A binder for this bacterial DUF4160 domain-containing protein has to cover a chemically mixed site. Lysine and arginine side chains project from the strands, the N-terminus and nearby loops offer backbone hydrogen bonds, and a helix presents a small nonpolar patch. Polar groups give up water when they are covered, so the problem is to supply partners that repay that cost. Structure-based predictions, not measurements, are the source of every pose and binding effect described here.

The target sequence is: MPTLRIDGYKFRFYSSDQLEPQHVHVLRDKNVAKIWLRPVSVQYNRGYRSEELNAILRLTRENQAVLLEAWYGYFSK

The starting binder is an antibody Fv: VH: EVQLVESGGGVVQPGGSLRLSCVASGFTFSSSAMNWVRQAPGKGLEWVAFVGPDGSLKYYAESVRGRFTISRDDSKNTVFLQMDSLRPEDTAIYYCAKEDGDEYAGFSSEVLDHWGQGTLVTVSS VL: QSALTQPASVSGSPGQSITISCTGTTSEVRSLDYVSWYQQHPGKAPKAIIFDVSNRPSGISNRFSGSKFGNTASLTISGLQAEDEADYYCAADSKSDLYLFGGGTKVTVL

In silico complex, binder last:
Amino acid sequence: MPTLRIDGYKFRFYSSDQLEPQHVHVLRDKNVAKIWLRPVSVQYNRGYRSEELNAILRLTRENQAVLLEAWYGYFSK
Amino acid sequence: EVQLVESGGGVVQPGGSLRLSCVASGFTFSSSAMNWVRQAPGKGLEWVAFVGPDGSLKYYAESVRGRFTISRDDSKNTVFLQMDSLRPEDTAIYYCAKEDGDEYAGFSSEVLDHWGQGTLVTVSS
Amino acid sequence: QSALTQPASVSGSPGQSITISCTGTTSEVRSLDYVSWYQQHPGKAPKAIIFDVSNRPSGISNRFSGSKFGNTASLTISGLQAEDEADYYCAADSKSDLYLFGGGTKVTVL
Repeated sequence: MPTLRIDGYKFRFYSSDQLEPQHVHVLRDKNVAKIWLRPVSVQYNRGYRSEELNAILRLTRENQAVLLEAWYGYFSK
Repeated sequence: EVQLVESGGGVVQPGGSLRLSCVASGFTFSSSAMNWVRQAPGKGLEWVAFVGPDGSLKYYAESVRGRFTISRDDSKNTVFLQMDSLRPEDTAIYYCAKEDGDEYAGFSSEVLDHWGQGTLVTVSS
Repeated sequence: QSALTQPASVSGSPGQSITISCTGTTSEVRSLDYVSWYQQHPGKAPKAIIFDVSNRPSGISNRFSGSKFGNTASLTISGLQAEDEADYYCAADSKSDLYLFGGGTKVTVL
């Protein structure tokens, strides 16, 4: 299962997410955000402050293509 | 064939220092995250430290934070664990382990798919 | 004591199926969706046998299977054989550590 680690964040997928639109979970310490990939937007935030969440959205947009490729690679097996 | 070979273990007194090395071969080292995991005699596994592929992202277990430093030298295919201020509870076999990952996309699987044979560290007066 | 709880031992006869549980506390365990299982024979390094709850690495027998329900992950060994006698550890990430190992289960083949 692929994980991308950038700036202390883990960008992850869960196997139970197969039937949902493309998204990624962004983890750091006790904080979790669920970020849609098409288009990039927040679905769920637990614990991130607004400025940090904006940084997460920027990182997600910058890595959107590789995250989508990983989603399709993981779930099309 | 993936191989990981640890060295640098030994006997040291409390408060002392040791530096462990793990030489890797059989895979693209610069694209893999590396971990140290320890096992005290007769006890279970305990994760110790992580270093990402580019060497800048590092994590430590709370039990070793501030005392241990993980690093890597990709020109030598080697990961290191510098252990300072050693305590008797640090006595363990120290294993080097690699994550299974997509080495070309910067992604990593979080499974520790290959392990070395371990090197014994004994902290005793 | 680990926040991932495993039984200290499990035993079975050759040919039987056994199941090892791994239960996480909600205060420390982030998710069991990334749970992995490791087999360790005496004097040897651990070996990964299950990852992402139910996936087997290449070369691992289909006698090993994994599942989860709620805060409990399970490893099942079917067709138990003498070489399955080993220690088994579950692992997941915690809220404070990158990897958290269970306390281990000694499997005895009777």

Residues are numbered sequentially along each chain, not by an antibody convention. Each variant is built on the current lead, the best design so far, and compared with it.

We begin with light K95Y in CDR-L3, where the lysine only grazes target Asp29 and Lys30. The change is predicted to be beneficial, and this variant becomes the current lead. The tyrosine packs against target Lys30, and elsewhere light Tyr34 gains a hydrogen bond to target Thr3. An aromatic ring probably suits this spot because it can lie along a lysine's hydrocarbon stem without bringing a second positive charge.

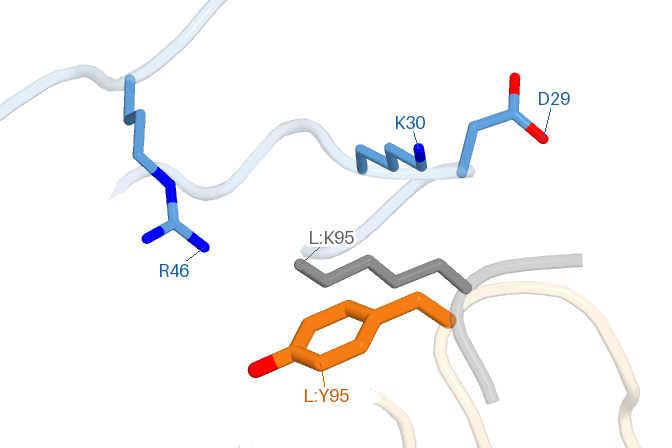
Light K95Y near target Asp29, Lys30 and Arg46, with the old side chain in gray, the new one in orange and the target's residues in blue. Throughout, dashed lines are the polar contacts of just the one model drawn; a bond that most other predictions lack is treated as absent in the text.

Next comes heavy F50L + heavy L57I + light R30F + light D93A. In CDR-H2, Phe50 and Leu57 rest against target Arg5, and Leu57 also meets target Gly8. Light Arg30 lies on target Leu27 and hydrogen-bonds to the backbone of target Asp29, while light Asp93 forms salt bridges with target Lys10 and Arg12. The predicted loss is large, and no reliable pose emerges. Removing a carboxylate from the basic strand surface is a plausible cause, but the four changes cannot be separated.

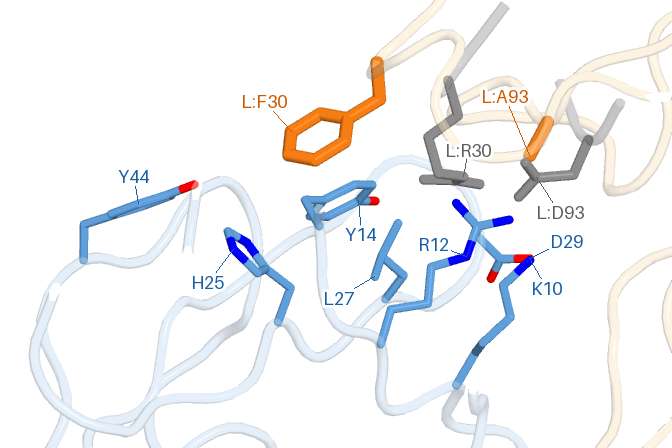
Light R30F + light D93A, with target residues including Lys10, Arg12, Leu27 and Asp29.

Heavy A33D alters a CDR-H1 alanine that has no lasting contact with the target. It is predicted to be neutral and is not kept. The aspartate does form a salt bridge with target Arg5, but other contacts lapse, including the hydrogen bond from heavy Tyr59 to the backbone of target Gly8. Since that arginine already pairs with heavy Glu99, another carboxylate may barely repay the cost of shedding its water.

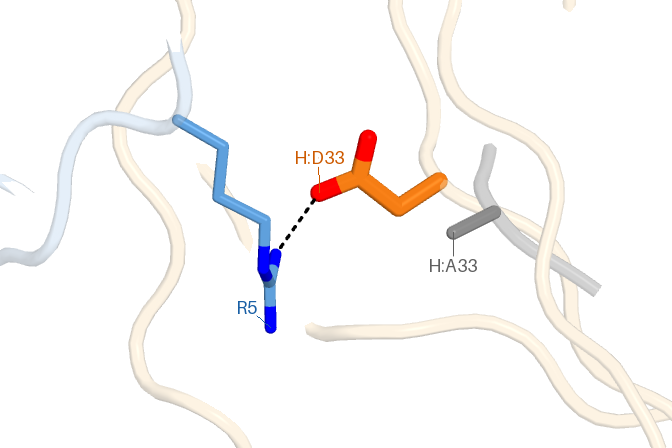
Heavy A33D beside target Arg5.

Heavy E99T + heavy S108N takes us into CDR-H3. Glu99 makes the salt bridge just mentioned, and Ser108 forms a backbone-to-backbone hydrogen bond with target Thr3. This variant comes out far behind in the prediction, with no dependable placement on the target. Threonine cannot replace the charge, and asparagine might disturb the backbone pairing; either could be responsible.

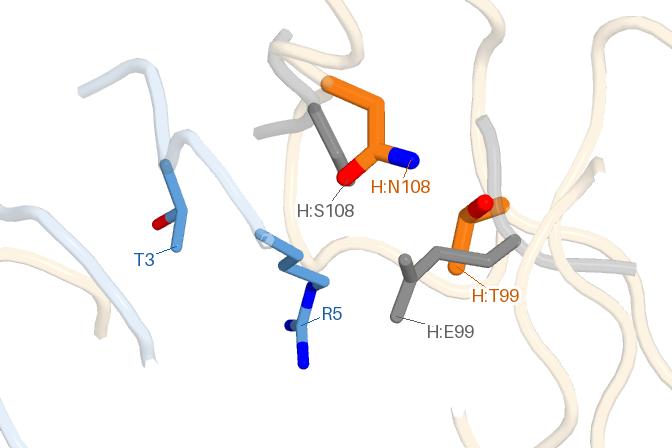
Heavy E99T + heavy S108N, with target Thr3 and Arg5.

Heavy E110D keeps a charge but shortens the side chain by one methylene. In the current lead, this CDR-H3 glutamate packs on and hydrogen-bonds to target Thr3 and forms salt bridges with target Arg5, Lys10 and Arg12. Predicted affinity is lower. The aspartate still pairs with the arginines but loses target Lys10 and Thr3, which suggests that reach matters here as well as charge.

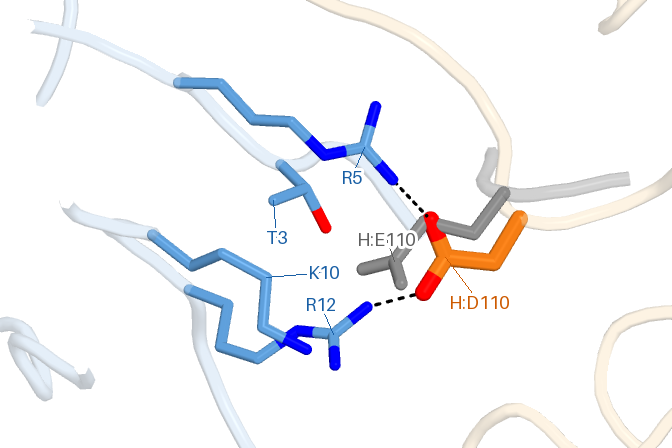
Heavy E110D among target Thr3, Arg5, Lys10 and Arg12.

Heavy A33Q returns to the CDR-H1 alanine that lacks a steady partner. The modelled interface improves, and the glutamine joins light Tyr95 in the current lead. It hydrogen-bonds to target Arg5. A longer, uncharged side chain may engage the arginine without crowding more negative charge around it. Heavy Tyr59 loses its hydrogen bond here too, so that loss alone does not explain why aspartate brought no benefit.

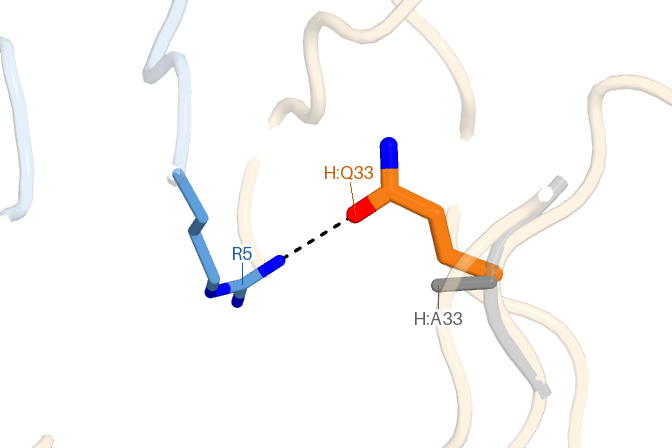
Heavy A33Q beside target Arg5, with the old binder laid onto the new pose.

In light D33S + light L98Y, the CDR-L1 aspartate starts out against target Tyr14, and the CDR-L3 leucine just brushes target Arg5 and Lys10. The pair is predicted to be deleterious. Serine preserves the contact with target Tyr14, while the new tyrosine finds no stable partner. Less negative charge near a basic surface, or a poorly accommodated ring, could be at fault, but the contacts do not settle it.

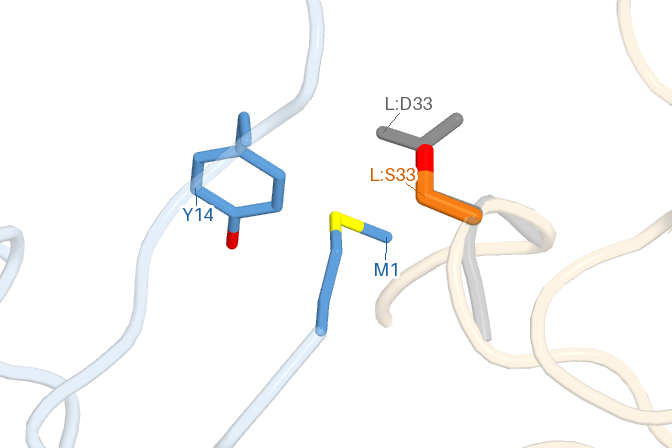
Light D33S near target Met1 and Tyr14.

Light D33E lengthens the same aspartate, which lies against target Tyr14. Predicted affinity is essentially unchanged, so aspartate stays. The glutamate keeps that contact, reaches target Met1 and hydrogen-bonds to target Ser15. Additional contacts need not add strength, perhaps because exposed hydrogen bonds merely replace those made with water.

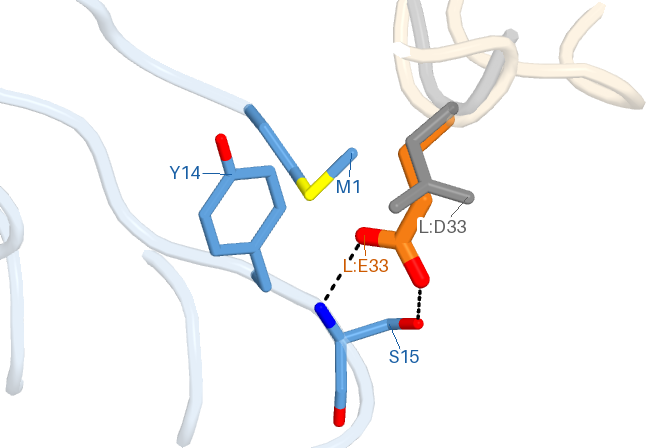
Light D33E with target Met1, Tyr14 and Ser15.

Heavy A105L enlarges a CDR-H3 alanine that makes no consistent contact. The prediction is neutral, and the current lead stands. The leucine only skims target Leu4, Val66 and Glu69, apparently burying too little surface to matter in this setting.

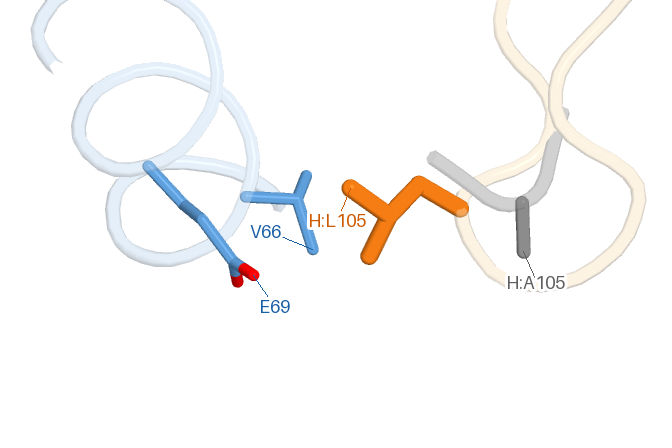
Heavy A105L near target Val66 and Glu69.

Now consider light Y95K + light L98P. The tyrosine packs on target Asp29 and Lys30, and the leucine lightly touches target Arg5 and Lys10. The modelled interface deteriorates sharply. The restored lysine makes only glancing contact, the proline hardly reaches target Lys10, and heavy Gln33 loses its hydrogen bond to target Arg5. Undoing the earlier tyrosine change probably contributes, although the proline's share is unknown.

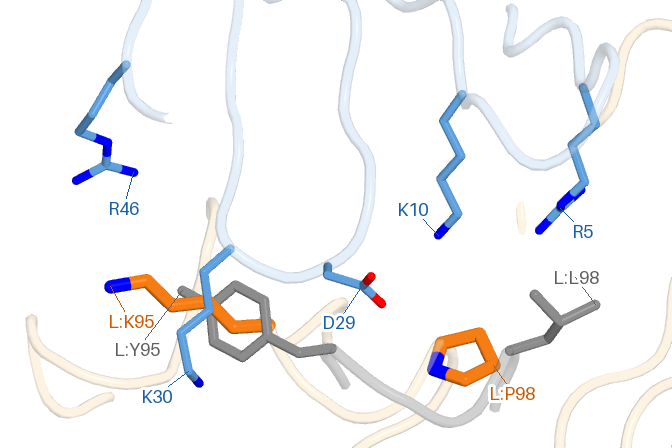
Light Y95K + light L98P, with target Arg5, Lys10, Asp29, Lys30 and Arg46.

Heavy F107V + heavy S109N + light S94A + light Y95R alters both CDR3 loops. Heavy Phe107 spans target Pro2, Thr3 and Leu4 and the helical residues Val66, Leu67 and Ala70. Heavy Ser109 grazes target Met1, light Ser94 has no regular partner, and light Tyr95 rests on target Asp29 and Lys30. The result is a large predicted loss, without a trustworthy pose. Removing both aromatic rings and putting a positive charge near target Lys30 are reasonable suspects, though neither is isolated.

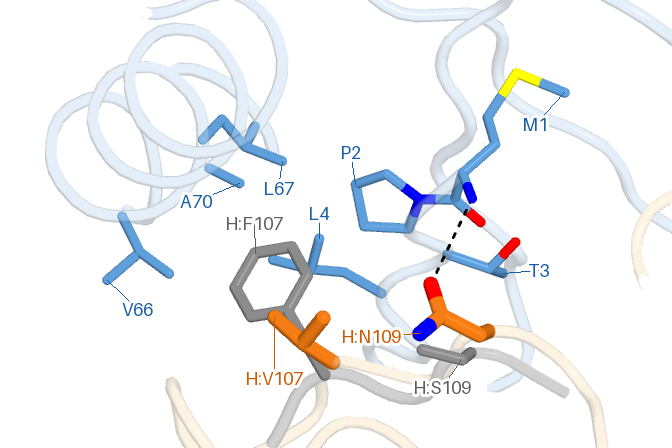
Heavy F107V + heavy S109N, with target Met1 through Leu4, Val66, Leu67 and Ala70.

Heavy G52K puts a long, charged side chain on a CDR-H2 glycine with no steady target contact. Predicted affinity is much lower. The lysine finds no partner either, and the pose shifts: target Arg5 leaves heavy Gln33, Phe50 and Leu57 and meets heavy Glu103 and Gly106 instead. Bulk or positive charge may disrupt the arginine's surroundings, showing how a residue can matter without touching the target.

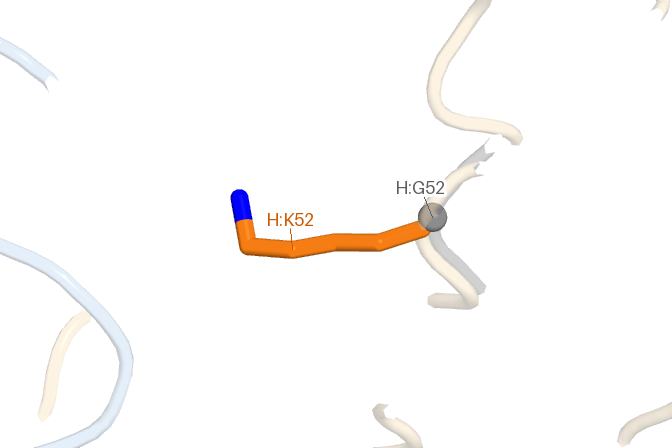
Heavy G52K, with the old binder laid onto the new pose and no target residue close enough to be drawn.

Heavy F107S changes only the phenylalanine that links the target's N-terminal segment to its helix. It is predicted to be strongly deleterious, and the complex can no longer be modelled with confidence. A small polar side chain presumably leaves too much of the nonpolar patch uncovered.

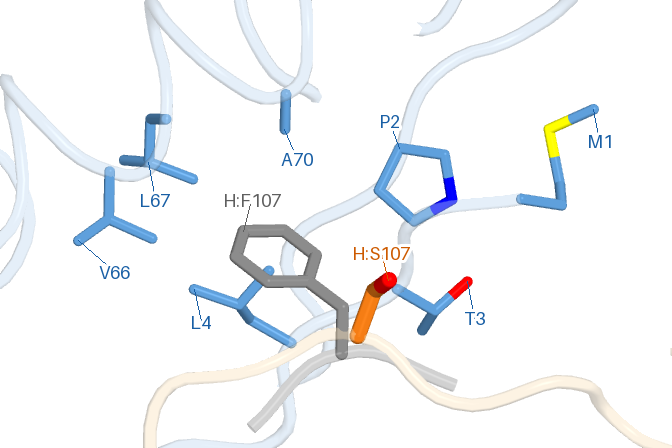
Heavy F107S, with target residues including Pro2, Leu4, Val66, Leu67 and Ala70.

Light S31D + light N55K involves a CDR-L1 serine that brushes target Arg12 and Tyr14 and a CDR-L2 asparagine with no lasting contact. This variant comes out ahead in the prediction, and both changes enter the current lead. The aspartate forms a salt bridge with target Arg12 and both packs on and hydrogen-bonds to target Tyr14. The lysine merely approaches target Met1 and Tyr74. The aspartate therefore looks the likelier contributor, but it is never tested alone.

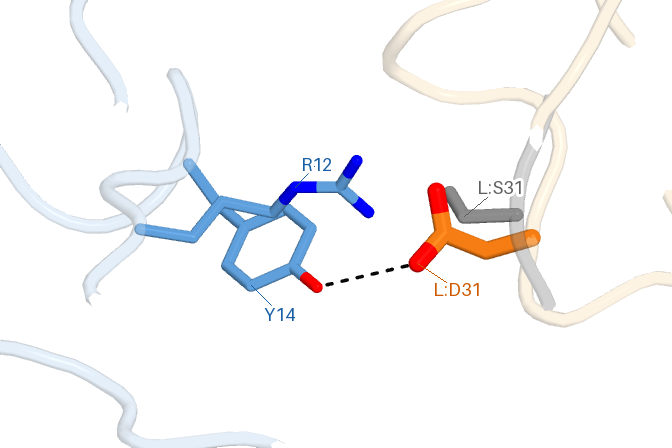
Light S31D with target Arg12 and Tyr14.

The next variant is heavy L57H + heavy S108T + light R30L + light Y34R. Heavy Leu57 lies against target Arg5, heavy Ser108 pairs with the backbone of target Thr3, and light Arg30 contacts target Leu27 and Asp29. Light Tyr34 packs on target Met1, Arg12 and Tyr14 and hydrogen-bonds to target Thr3 and the Phe13 backbone. Predicted affinity falls steeply. The histidine contacts target Ile6 and Asp7 instead, the threonine keeps the backbone pairing, and the leucine loses hold of the target. Light Arg34 retains many of the tyrosine's contacts but brings like charge close to target Arg12, and heavy Glu110 loses its salt bridge with target Lys10. Repulsion and lost packing may both contribute.

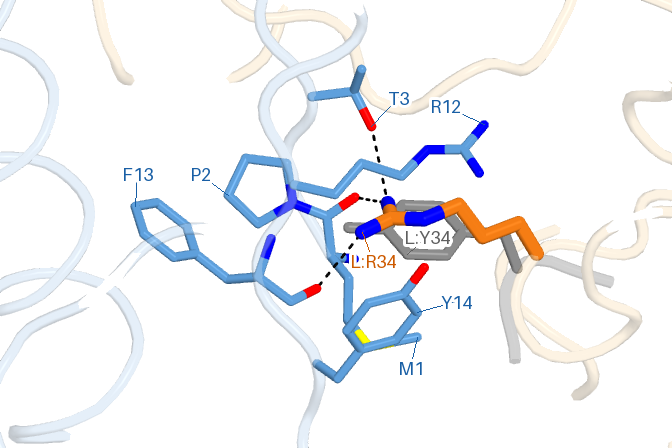
Light Y34R, with target residues including Met1, Thr3, Arg12, Phe13 and Tyr14.

Heavy F107T revisits the ring that covers target Pro2 through Leu4 and the helical patch. There is a predicted loss, milder than with serine, and phenylalanine remains in the current lead. Threonine holds on to target Pro2 and Thr3 but gives up Leu4 and the helix. Its extra methyl group may preserve packing that serine cannot.

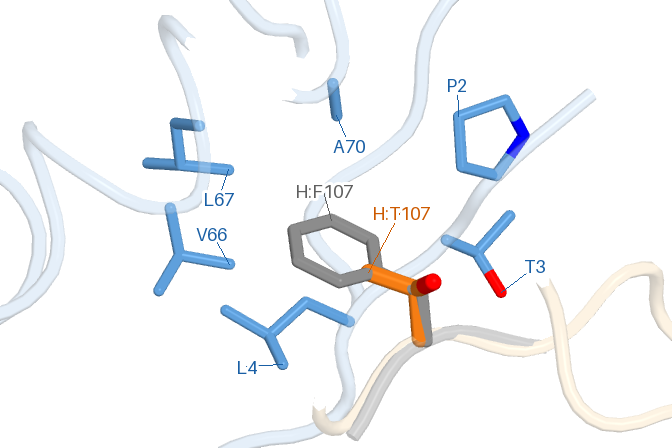
Heavy F107T, with target Pro2, Thr3, Leu4, Val66, Leu67 and Ala70.

Heavy A105L + heavy F107T + heavy S109N + light L98P combines changes already seen. Beforehand, heavy Ala105 has no steady partner, heavy Phe107 covers the N-terminal segment and helix, heavy Ser109 skims target Met1, and light Leu98 skims target Arg5. The combination gives a predicted gain and becomes the current lead. Heavy Leu105 now packs on target Val66, Glu69 and Ala70, while heavy Thr107 covers target Pro2 and Thr3. The asparagine and proline touch the target only lightly, and light Lys55 settles against target Tyr74. A plausible reading is that removing the ring lets leucine take over the helical patch. Neither change helps alone, so context evidently matters, though the asparagine and proline may also play a part.

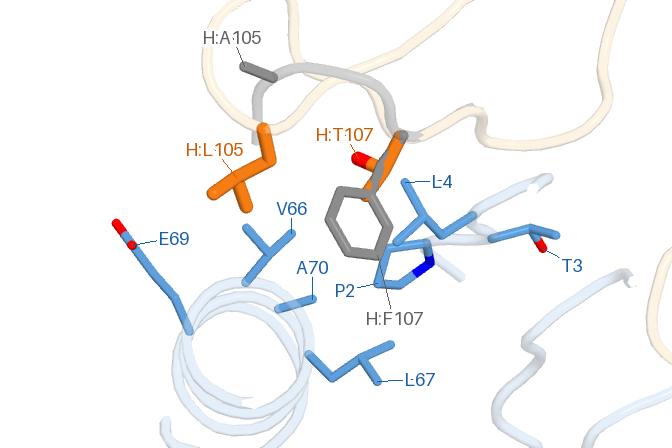
Heavy A105L + heavy F107T, with target residues including Pro2, Thr3, Val66, Glu69 and Ala70.

This last lead is the best design overall, with a confidently modelled interface and a predicted affinity far higher than at the start. It carries heavy A33Q + A105L + F107T + S109N and light S31D + N55K + K95Y + L98P.

Its sequence is: VH: EVQLVESGGGVVQPGGSLRLSCVASGFTFSSSQMNWVRQAPGKGLEWVAFVGPDGSLKYYAESVRGRFTISRDDSKNTVFLQMDSLRPEDTAIYYCAKEDGDEYLGTSNEVLDHWGQGTLVTVSS VL: QSALTQPASVSGSPGQSITISCTGTTSEVRDLDYVSWYQQHPGKAPKAIIFDVSKRPSGISNRFSGSKFGNTASLTISGLQAEDEADYYCAADSYSDPYLFGGGTKVTVL

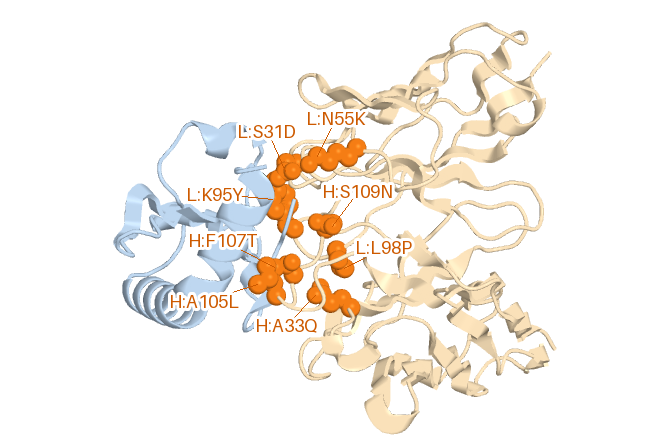
The final complex, with the target in pale blue, the binder in pale orange and the side chains that differ from the start as orange spheres.

For this target, the predictions favor carboxylates that reach the basic strand residues: heavy Glu99 for target Arg5, heavy Glu110 and light Asp93 for target Lys10 and Arg12, and light Asp31 for target Arg12. Of these, only heavy Glu110 is changed on its own, and it needs its full length. Around target Arg5, the models favor a neutral glutamine at heavy 33, alongside packing from heavy Phe50 and Leu57.

They also favor nonpolar cover for the helix at target Val66 and Ala70, supplied either by heavy Phe107 or by heavy Leu105 with Thr107 beside it. Heavy Ser108, light Tyr34 and light Asp52 hold the target's N-terminal segment through hydrogen bonds or packing, and a tyrosine at light 95 suits target Lys30. What the predictions disfavor is leaving the helical patch bare, shortening heavy Glu110, putting lysine at heavy 52 and, less certainly, removing acidic partners or adding positive charge beside the target's basic residues.